A two-helix minibinder for a TonB C-terminal domain protein, one variant at a time

The target is a TonB C-terminal domain-containing protein from Polaribacter, and the binder is a 65-residue minibinder.

Target sequence: MKKLSIVLVISLMTVFSSFANNNDDKVKEEVNNKLRNKIENLLGDYQNILDNSEEKTSVKFLINRKGEIIVLSVNTNKQNIANYIKTKLNYKRTAIKNVKFLKAYTLPIKFVKE
Starting binder, the first reference: SDLSFEDLEKILKKPMARRIREAEEAGASEEELEALAERLQERAMEIIARYKQARDERERREQNQ

Predicted starting complex, target first:
């Protein structure tokens, strides 16, 4: 069995952000925390879109070379929630140091009704 | 008619795998293959981003008509 077949699978699976070594983990964790904070600020006051006591979803996105968020998908069957997330995030500049451009990120999102 | 991120991923995986295999058969080292896979992944993400941006641009124009 060729080792490359395993490497190809692992490389293609990085879109789902599965695992990395310790140095890569620390840099990715810092960037991910800054992205999470930025995205939370961008999402703002979401109370008007909630029907239920909470909504759980996730957003897949990348950062283009201009530093802008490009939403790739939102994991929900509720169009109003997906549209809210796209409207708040698409094309917003992140200005986050050390972000990797053209890398898919996945961020879980939990909206809680007050 | 609009392709999801997952649809685009599936479309791009096959040619990426072929190019990695061709480089392996041509004698590329494991380091060279990893670098190639990283470049191909970046190109795939750029293609997907351009597709999404073009779709958004088309939708915006249709709303203004």
């Amino acid at each position: 069995m060729k080792k490359l077949s395993i490497v190809l699978v692992i490389s293609l699976m990085t879109v789902f952000s599965s695992f990395a070594n310790n140095n890569d983990d620390k840099v990715k964790e810092e960037v991910n925390n800054k992205l999470r904070n930025k995205i939370e600020n961008l999402l703002g006051d979401y109370q008007n879109i909630l029907d239920n006591s909470e909504e759980k979803t996730s957003v897949k996105f990348l950062i283009n070379r201009k530093g802008e968020i490009i939403v790739l998908s939102v994991n929900t069957n509720k169009q109003n929630i997906a549209n809210y997330i796209k409207t708040k995030l698409n094309y917003k500049r992140t200005a986050i140091k050390n972000v990797k451009f053209l890398k898919a990120y996945t961020l879980p999102i939990k909206f809680v009704k007050e | 008619s609009d392709l999801s991120f997952e649809d685009l991923e599936k479309i791009l995986k096959k040619p990426m795998a072929r190019r990695i295999r061709e480089a392996e058969e041509a004698g590329a080292s494991e380091e060279e293959l990893e670098a190639l896979a990283e470049r191909l992944q970046e190109r795939a993400m750029e293609i997907i981003a351009r597709y999404k941006q073009a779709r958004d641009e088309r939708e915006r124009r249709e709303q203004n008509q």

Every structure and every effect described here is computed, with the predicted complexes judged at their interface; nothing has been measured.

Does E9M/M16F raise predicted binding? It doesn't; the variant is expected to bind far worse, and the starting design stays the reference. Glu9 and Met16 both sit on the binder's helix 1, and neither has a steady contact with the target. With Met9 and Phe16 in place, the model no longer settles on a dependable placement for the binder. The old contacts don't explain so large a drop, and the two mutations can't be separated.

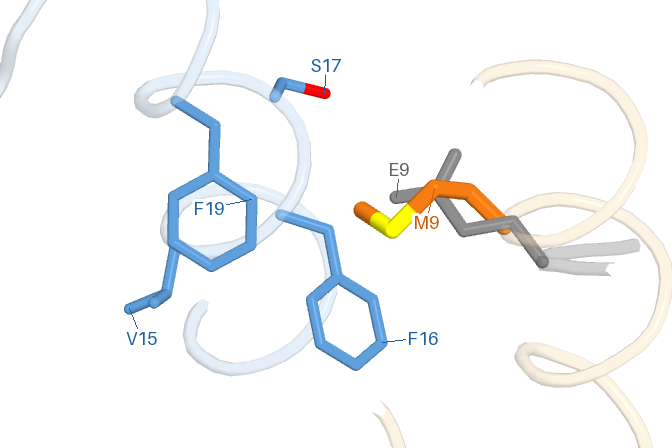
E9M, with the old side chain in gray, the new one in orange, and the target's Val15, Phe16, Ser17 and Phe19 in blue. Dashes in these pictures mark polar contacts in a single prediction; the discussion ignores those that don't recur across predictions.

What happens to predicted binding in the E34L/E46G variant? It likely goes down, and by a lot, so the reference is unchanged. Both positions are on helix 2. Glu34 has no steady partner, but Glu46 lies against the target's Leu102. Glycine has no side chain to offer there, which may contribute to the loss. Leu34 could be just as responsible, since the predicted placement is unreliable as a whole.

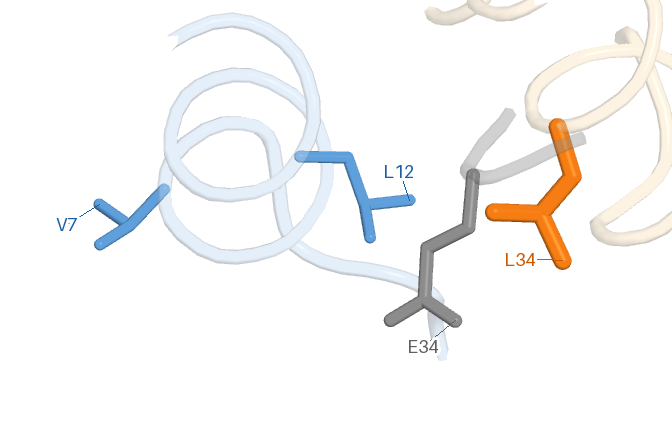
E34L beside the target's Val7 and Leu12.

Up, down or flat: predicted binding after A37Q/Q53E? Up, and this variant becomes the new reference. On helix 2, residue 37 has no steady target contact before or after. Residue 53 packs against the target's Ile70 and Tyr91 both as Gln and as Glu, but Glu53 also hydrogen-bonds to Asn64. That extra polar contact is a plausible reason for the gain, though the binder also shifts a little and A37Q comes along with it.

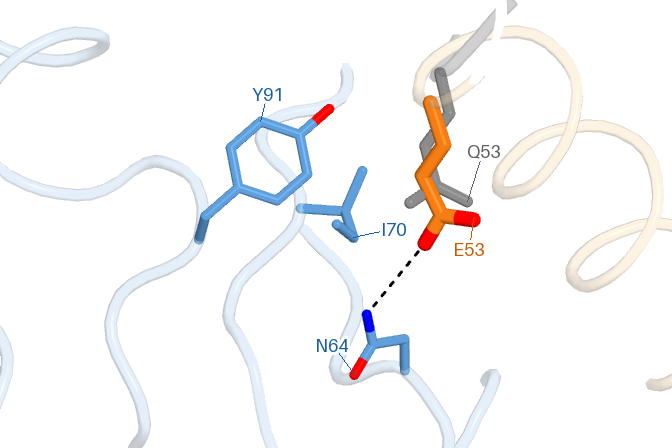
Q53E beside the target's Asn64, Ile70 and Tyr91.

Does E6D/E42F raise predicted binding? It doesn't; it lowers it, and the reference stays. Glu6, on helix 1, only grazes the target's Ser73, and the shorter Asp6 loses even that. On helix 2, Glu42 forms a salt bridge with Arg65 and lies against Leu102. Phe42 still covers both residues but has no charge to pair with the arginine. Glu46 picks up a salt bridge with Arg65 instead, while Met45 loses its packing on Leu62. The missing charge at 42 may be part of the cost.

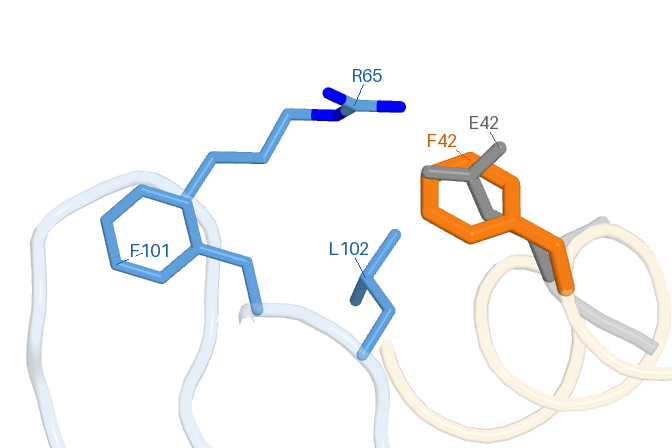
E42F beside the target's Arg65, Phe101 and Leu102.

What happens to predicted binding in the E34A/Q41E/E42K variant? It likely goes down, far down, and the reference is kept. All three residues are on helix 2. Glu34 brushes the target's Ser18 and Gln41 has no steady contact, so Glu42, with its salt bridge to Arg65 and its packing on Leu102, has the most to lose. Lys42 would put positive charge near a positive arginine, a likely source of trouble. The model finds no trustworthy placement, so this remains an inference.

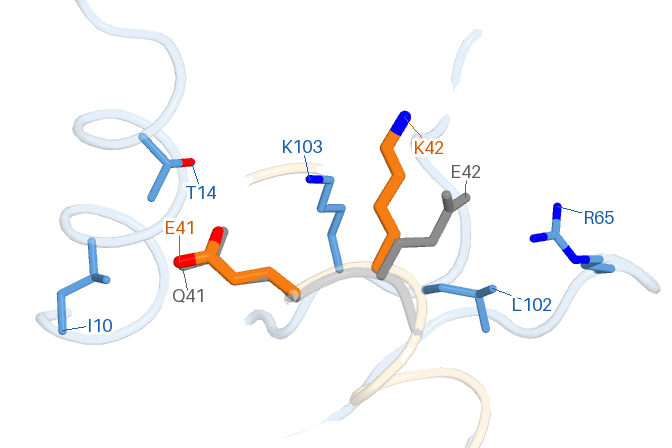
E42K and Q41E, with the variant laid onto the earlier design's pose, beside the target's Ile10, Thr14, Arg65, Leu102 and Lys103.

Up, down or flat: predicted binding after I20L/E34A? Flat, so the reference doesn't change. Ile20, on helix 1, has no steady target contact, and neither does Leu20. Ala34, on helix 2, gives up Glu34's faint touch on the target's Ser18. The binder shifts slightly, but the main contacts are not reported to change. Swapping one greasy side chain for another, and trimming one at the margin, seems to cost little here.

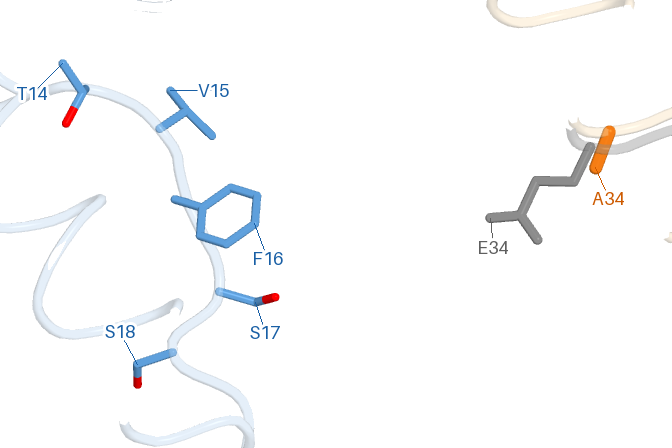
E34A beside the target's Thr14, Val15, Phe16, Ser17 and Ser18.

Does Q41E/E42K raise predicted binding? It doesn't; it lowers it sharply, and the reference holds. This is the earlier triple variant without E34A, and the predicted placement is again unreliable, so E34A isn't needed for the failure. Glu42's salt bridge with the target's Arg65 is again the contact most exposed to the change, because lysine reverses the charge. Q41E is still present, however, so E42K is a suspect and not a proven cause.

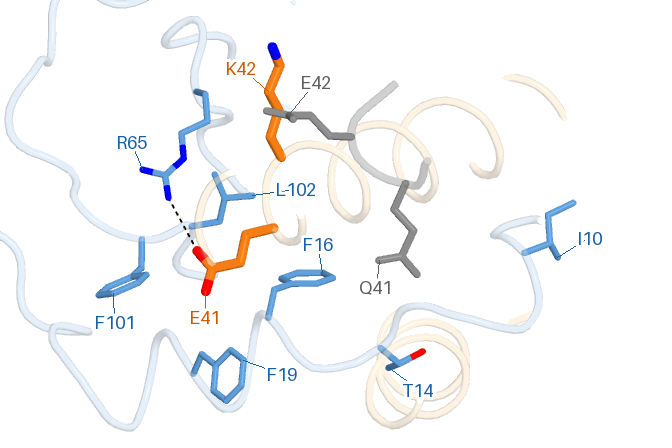
E42K and Q41E beside the target's Ile10, Thr14, Phe16, Phe19, Arg65, Phe101 and Leu102.

What happens to predicted binding in the E34A/Q41E/K52F variant? It likely goes up, and this variant becomes the new reference. Ala34 loses a faint touch on the target's Ser18, while Glu41 gains a faint one on Lys103. The larger change is further along helix 2. Lys52 packs on Ile70 and Leu72 and hydrogen-bonds to the backbone of Leu72; Phe52 drops the hydrogen bond but keeps the packing. An aromatic, uncharged side chain plausibly suits those two greasy residues better, though three mutations and a small shift of the binder share the gain.

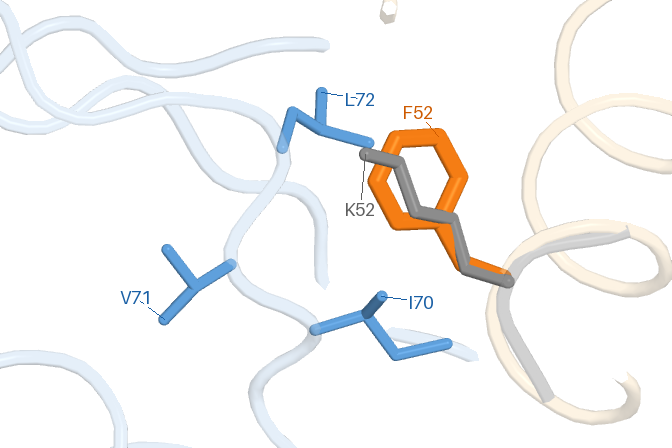
K52F beside the target's Ile70, Val71 and Leu72.

Up, down or flat: predicted binding after F5Y/E41Y/A49N? Down, by a wide margin, and the reference stays. Phe5, on helix 1, packs on the target's Lys60 and Leu72. On helix 2, Glu41 just reaches Lys103 and Ala49 sits against Leu62. The variant has no dependable placement. Asn49 puts a larger, polar group where a small one met a leucine, which may hurt, but the three mutations can't be told apart.

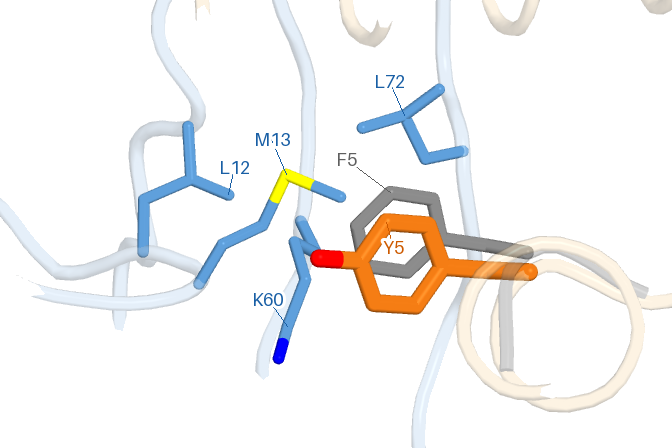
F5Y, with the variant laid onto the earlier design's pose, beside the target's Leu12, Met13, Lys60 and Leu72.

Does M45L/F52L raise predicted binding? It doesn't; binding is expected to be flat, and the reference is kept. On helix 2, Met45 packs on the target's Leu62 and Leu102, and Leu45 adds Lys103 and Ala104. Glu46 also gains a salt bridge with Arg65. Against that, Leu52 keeps Leu72 but loses the Ile70 contact that Phe52 had. Gains at one end of the helix may be offset by the smaller side chain at 52.

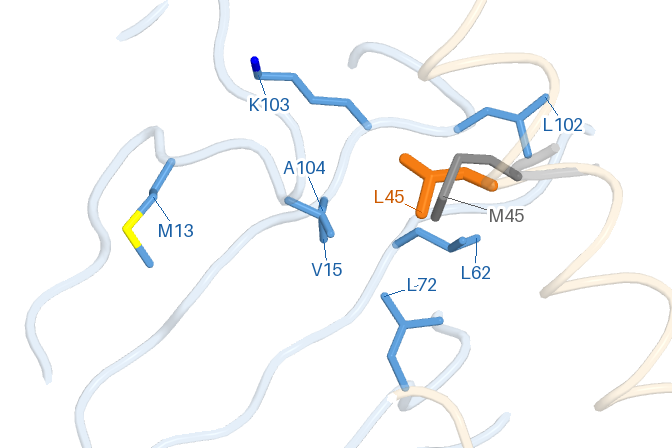
M45L beside the target's Met13, Val15, Leu62, Leu72, Leu102, Lys103 and Ala104.

What happens to predicted binding in the Q37E/F52M/E53M variant? It likely goes down, and the reference stands. Residue 37 has no steady contact either way. Met52 only skims the target's Ile70, Leu72 and Tyr91, where Phe52 packed firmly on the first two. Met53 still packs on Ile70 and Tyr91 but loses Glu53's hydrogen bond to Asn64, which a methionine side chain is poorly suited to replace. Both changes may weigh on the result.

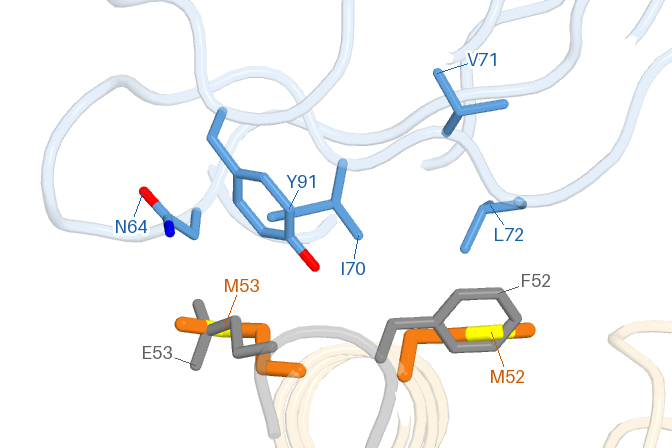
E53M and F52M beside the target's Asn64, Ile70, Val71, Leu72 and Tyr91.

Up, down or flat: predicted binding after K10A/M45L/F52L? Flat, and the reference carries on. This is the earlier M45L/F52L pair plus K10A on helix 1, where neither Lys10 nor Ala10 has a steady contact. The rest repeats: Leu45 reaches the target's Lys103 and Ala104, Glu46 pairs with Arg65, and Leu52 loses Ile70. Removing the lysine seems to matter little, as expected of a residue away from the target.

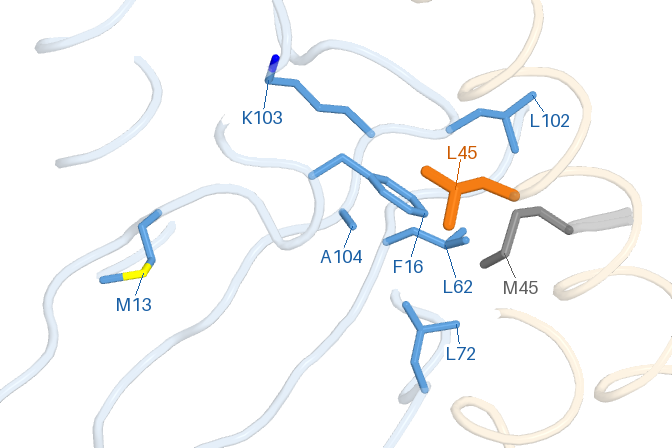
M45L beside the target's Met13, Phe16, Leu62, Leu72, Leu102, Lys103 and Ala104.

Does E41A/M45D/E53R raise predicted binding? It doesn't; it lowers it greatly, and the reference remains. The binder takes up a different pose. Ala41 now packs on the target's Arg65 and Phe101. Asp45 trades Leu62 and Leu102 for Asn64 and a hydrogen bond to the backbone of Arg65. Arg53 keeps Tyr91 but loses Asn64 and Ile70. A charged side chain at 45 is a poor match for two leucines, which may help push the binder away.

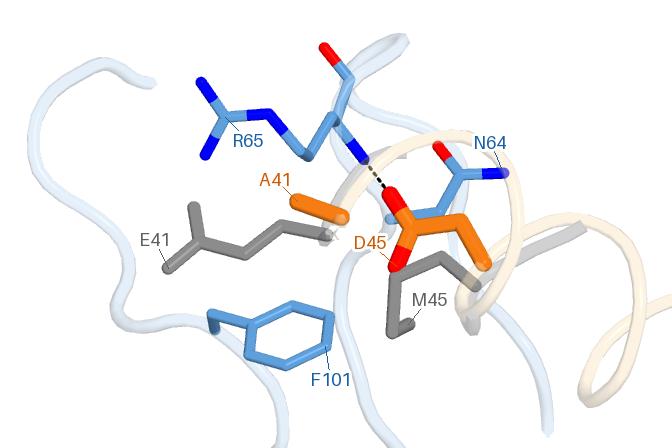
M45D and E41A, with the old binder laid onto the new pose, beside the target's Asn64, Arg65 and Phe101.

What happens to predicted binding in the M45L/E53M variant? It likely goes down, steeply, so the reference is unchanged. M45L was tolerated twice beside F52L, which turns suspicion toward residue 53. There Glu53 hydrogen-bonds to the target's Asn64 and packs on Ile70 and Tyr91, and uncharged Met53 is unlikely to replace the polar contact. With no reliable placement, the contacts can't confirm it.

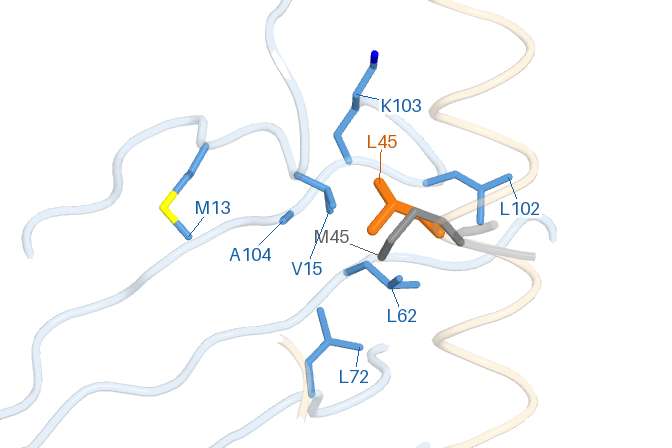
M45L beside the target's Met13, Val15, Leu62, Leu72, Leu102, Lys103 and Ala104.

Up, down or flat: predicted binding after F5Y/Q37K/F52M? Flat, and the reference stays. Tyr5 packs on the target's Lys60 and Leu72 just as Phe5 does, and Met52 keeps both Ile70 and Leu72. Residue 37 again has no steady contact, while Glu53 loses its packing on Ile70. Tyrosine is still aromatic and methionine still greasy, which may be why the swaps are tolerated together.

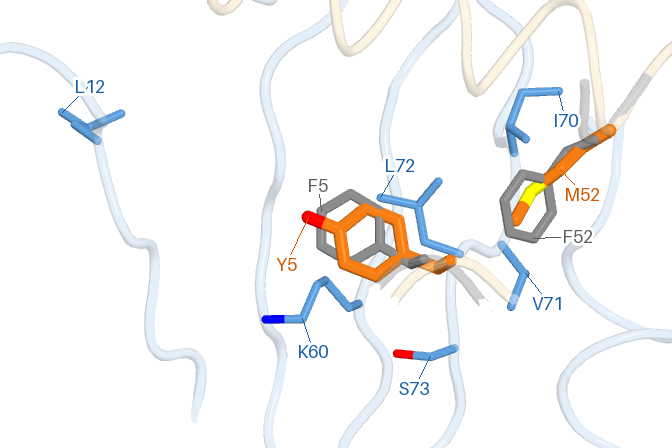
F52M and F5Y beside the target's Leu12, Lys60, Ile70, Val71, Leu72 and Ser73.

Does E6V/E53N raise predicted binding? It doesn't; a large drop is expected, and the reference holds. Val6 replaces a glutamate that grazes the target's Ser73. Asn53 is polar but shorter than Glu53, so it may not serve Asn64, Ile70 and Tyr91 equally well. The placement is unreliable, and either mutation could be at fault.

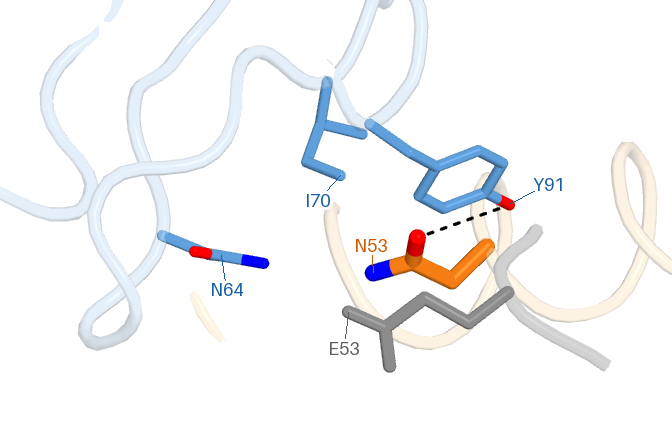
E53N beside the target's Asn64, Ile70 and Tyr91.

What happens to predicted binding in the E41F/E53D variant? It likely goes down, again by a lot, and the reference is kept. Asp53 keeps the charge of Glu53 but is shorter, so reach toward the target's Asn64, Ile70 and Tyr91 may matter as well as charge. Phe41 replaces a glutamate that lightly touches Lys103, and it could equally be to blame, as no dependable placement emerges.

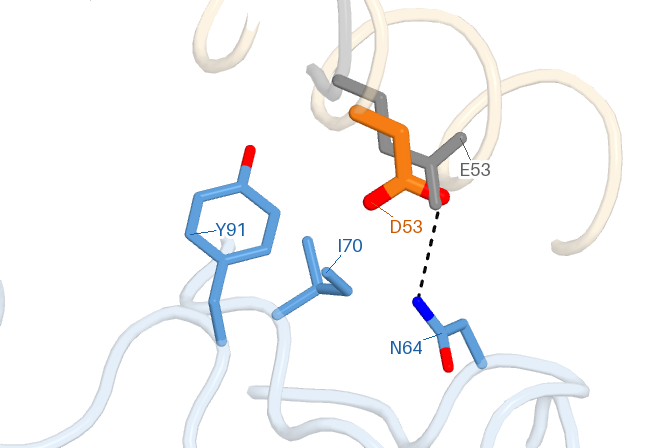
E53D beside the target's Asn64, Ile70 and Tyr91.

Up, down or flat: predicted binding after M16V/M45L? Up, and this variant becomes the reference. Residue 16, on helix 1, has no steady contact as Met or Val. Leu45 keeps the target's Leu62 and Leu102 and adds Lys103 and Ala104, while Glu46 gains a salt bridge with Arg65. Glu53 loses its packing on Ile70. The wider contact around 45 and 46 plausibly helps, but M45L brought similar gains in flat variants, so M16V or the pairing may matter too.

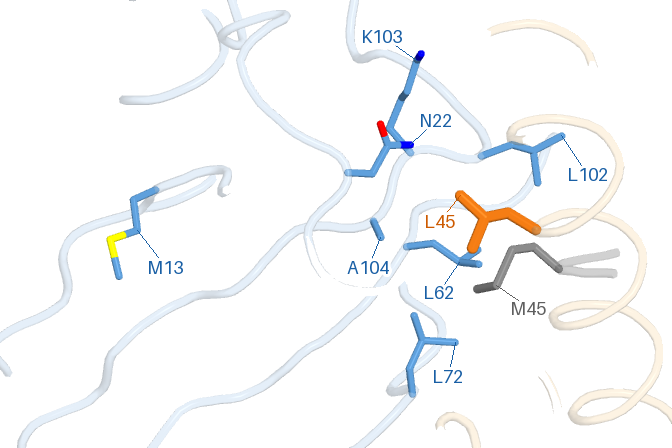
M45L beside the target's Met13, Asn22, Leu62, Leu72, Leu102, Lys103 and Ala104.

That last variant is the overall best, predicted to bind far better than the starting design. It carries M16V/E34A/A37Q/Q41E/M45L/K52F/Q53E.

Final binder: SDLSFEDLEKILKKPVARRIREAEEAGASEEELAALQERLEERALEIIARYFEARDERERREQNQ

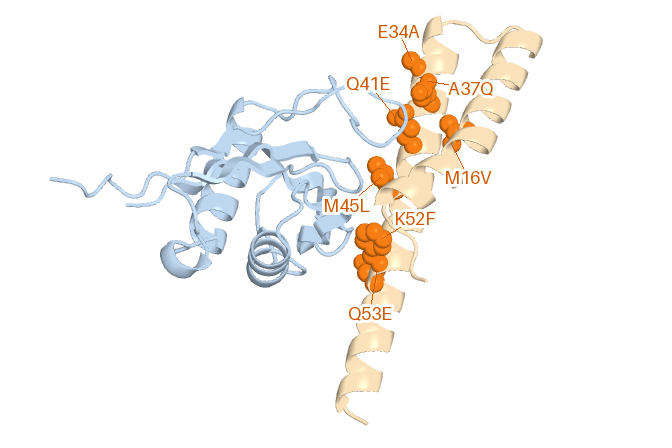
The whole final complex, with the target in pale blue, the binder in pale orange, and the side chains that differ from the start as orange spheres.

What does this target want from a binder? The predictions favor a greasy stripe flanked by acids. Position 5 calls for an aromatic side chain against Lys60 and Leu72; Phe serves, and Tyr held up in one of two combinations. Position 52 favors a greasy residue against Ile70 and Leu72, with Phe the best supported and Leu or Met sometimes tolerated. Position 45 suits Leu or Met beside Leu62 and Leu102, and the one variant with Asp there did badly. Small Ala49 fits against Leu62.

Around that stripe, Glu42 and Glu46 pair with Arg65, so keeping negative charge there looks wise, and lysine at 42 looks risky. Glu53 is favored beside Asn64 and Tyr91: every variant that replaced it with Met, Arg, Asn or Asp was predicted to be worse, though always with other mutations present. Asp56, never changed, hydrogen-bonds to Tyr91, and Glu6 does the same with Ser73. Positions without steady contacts, such as 37, leave more freedom, but the first variant is a caution that even these can coincide with a large predicted loss.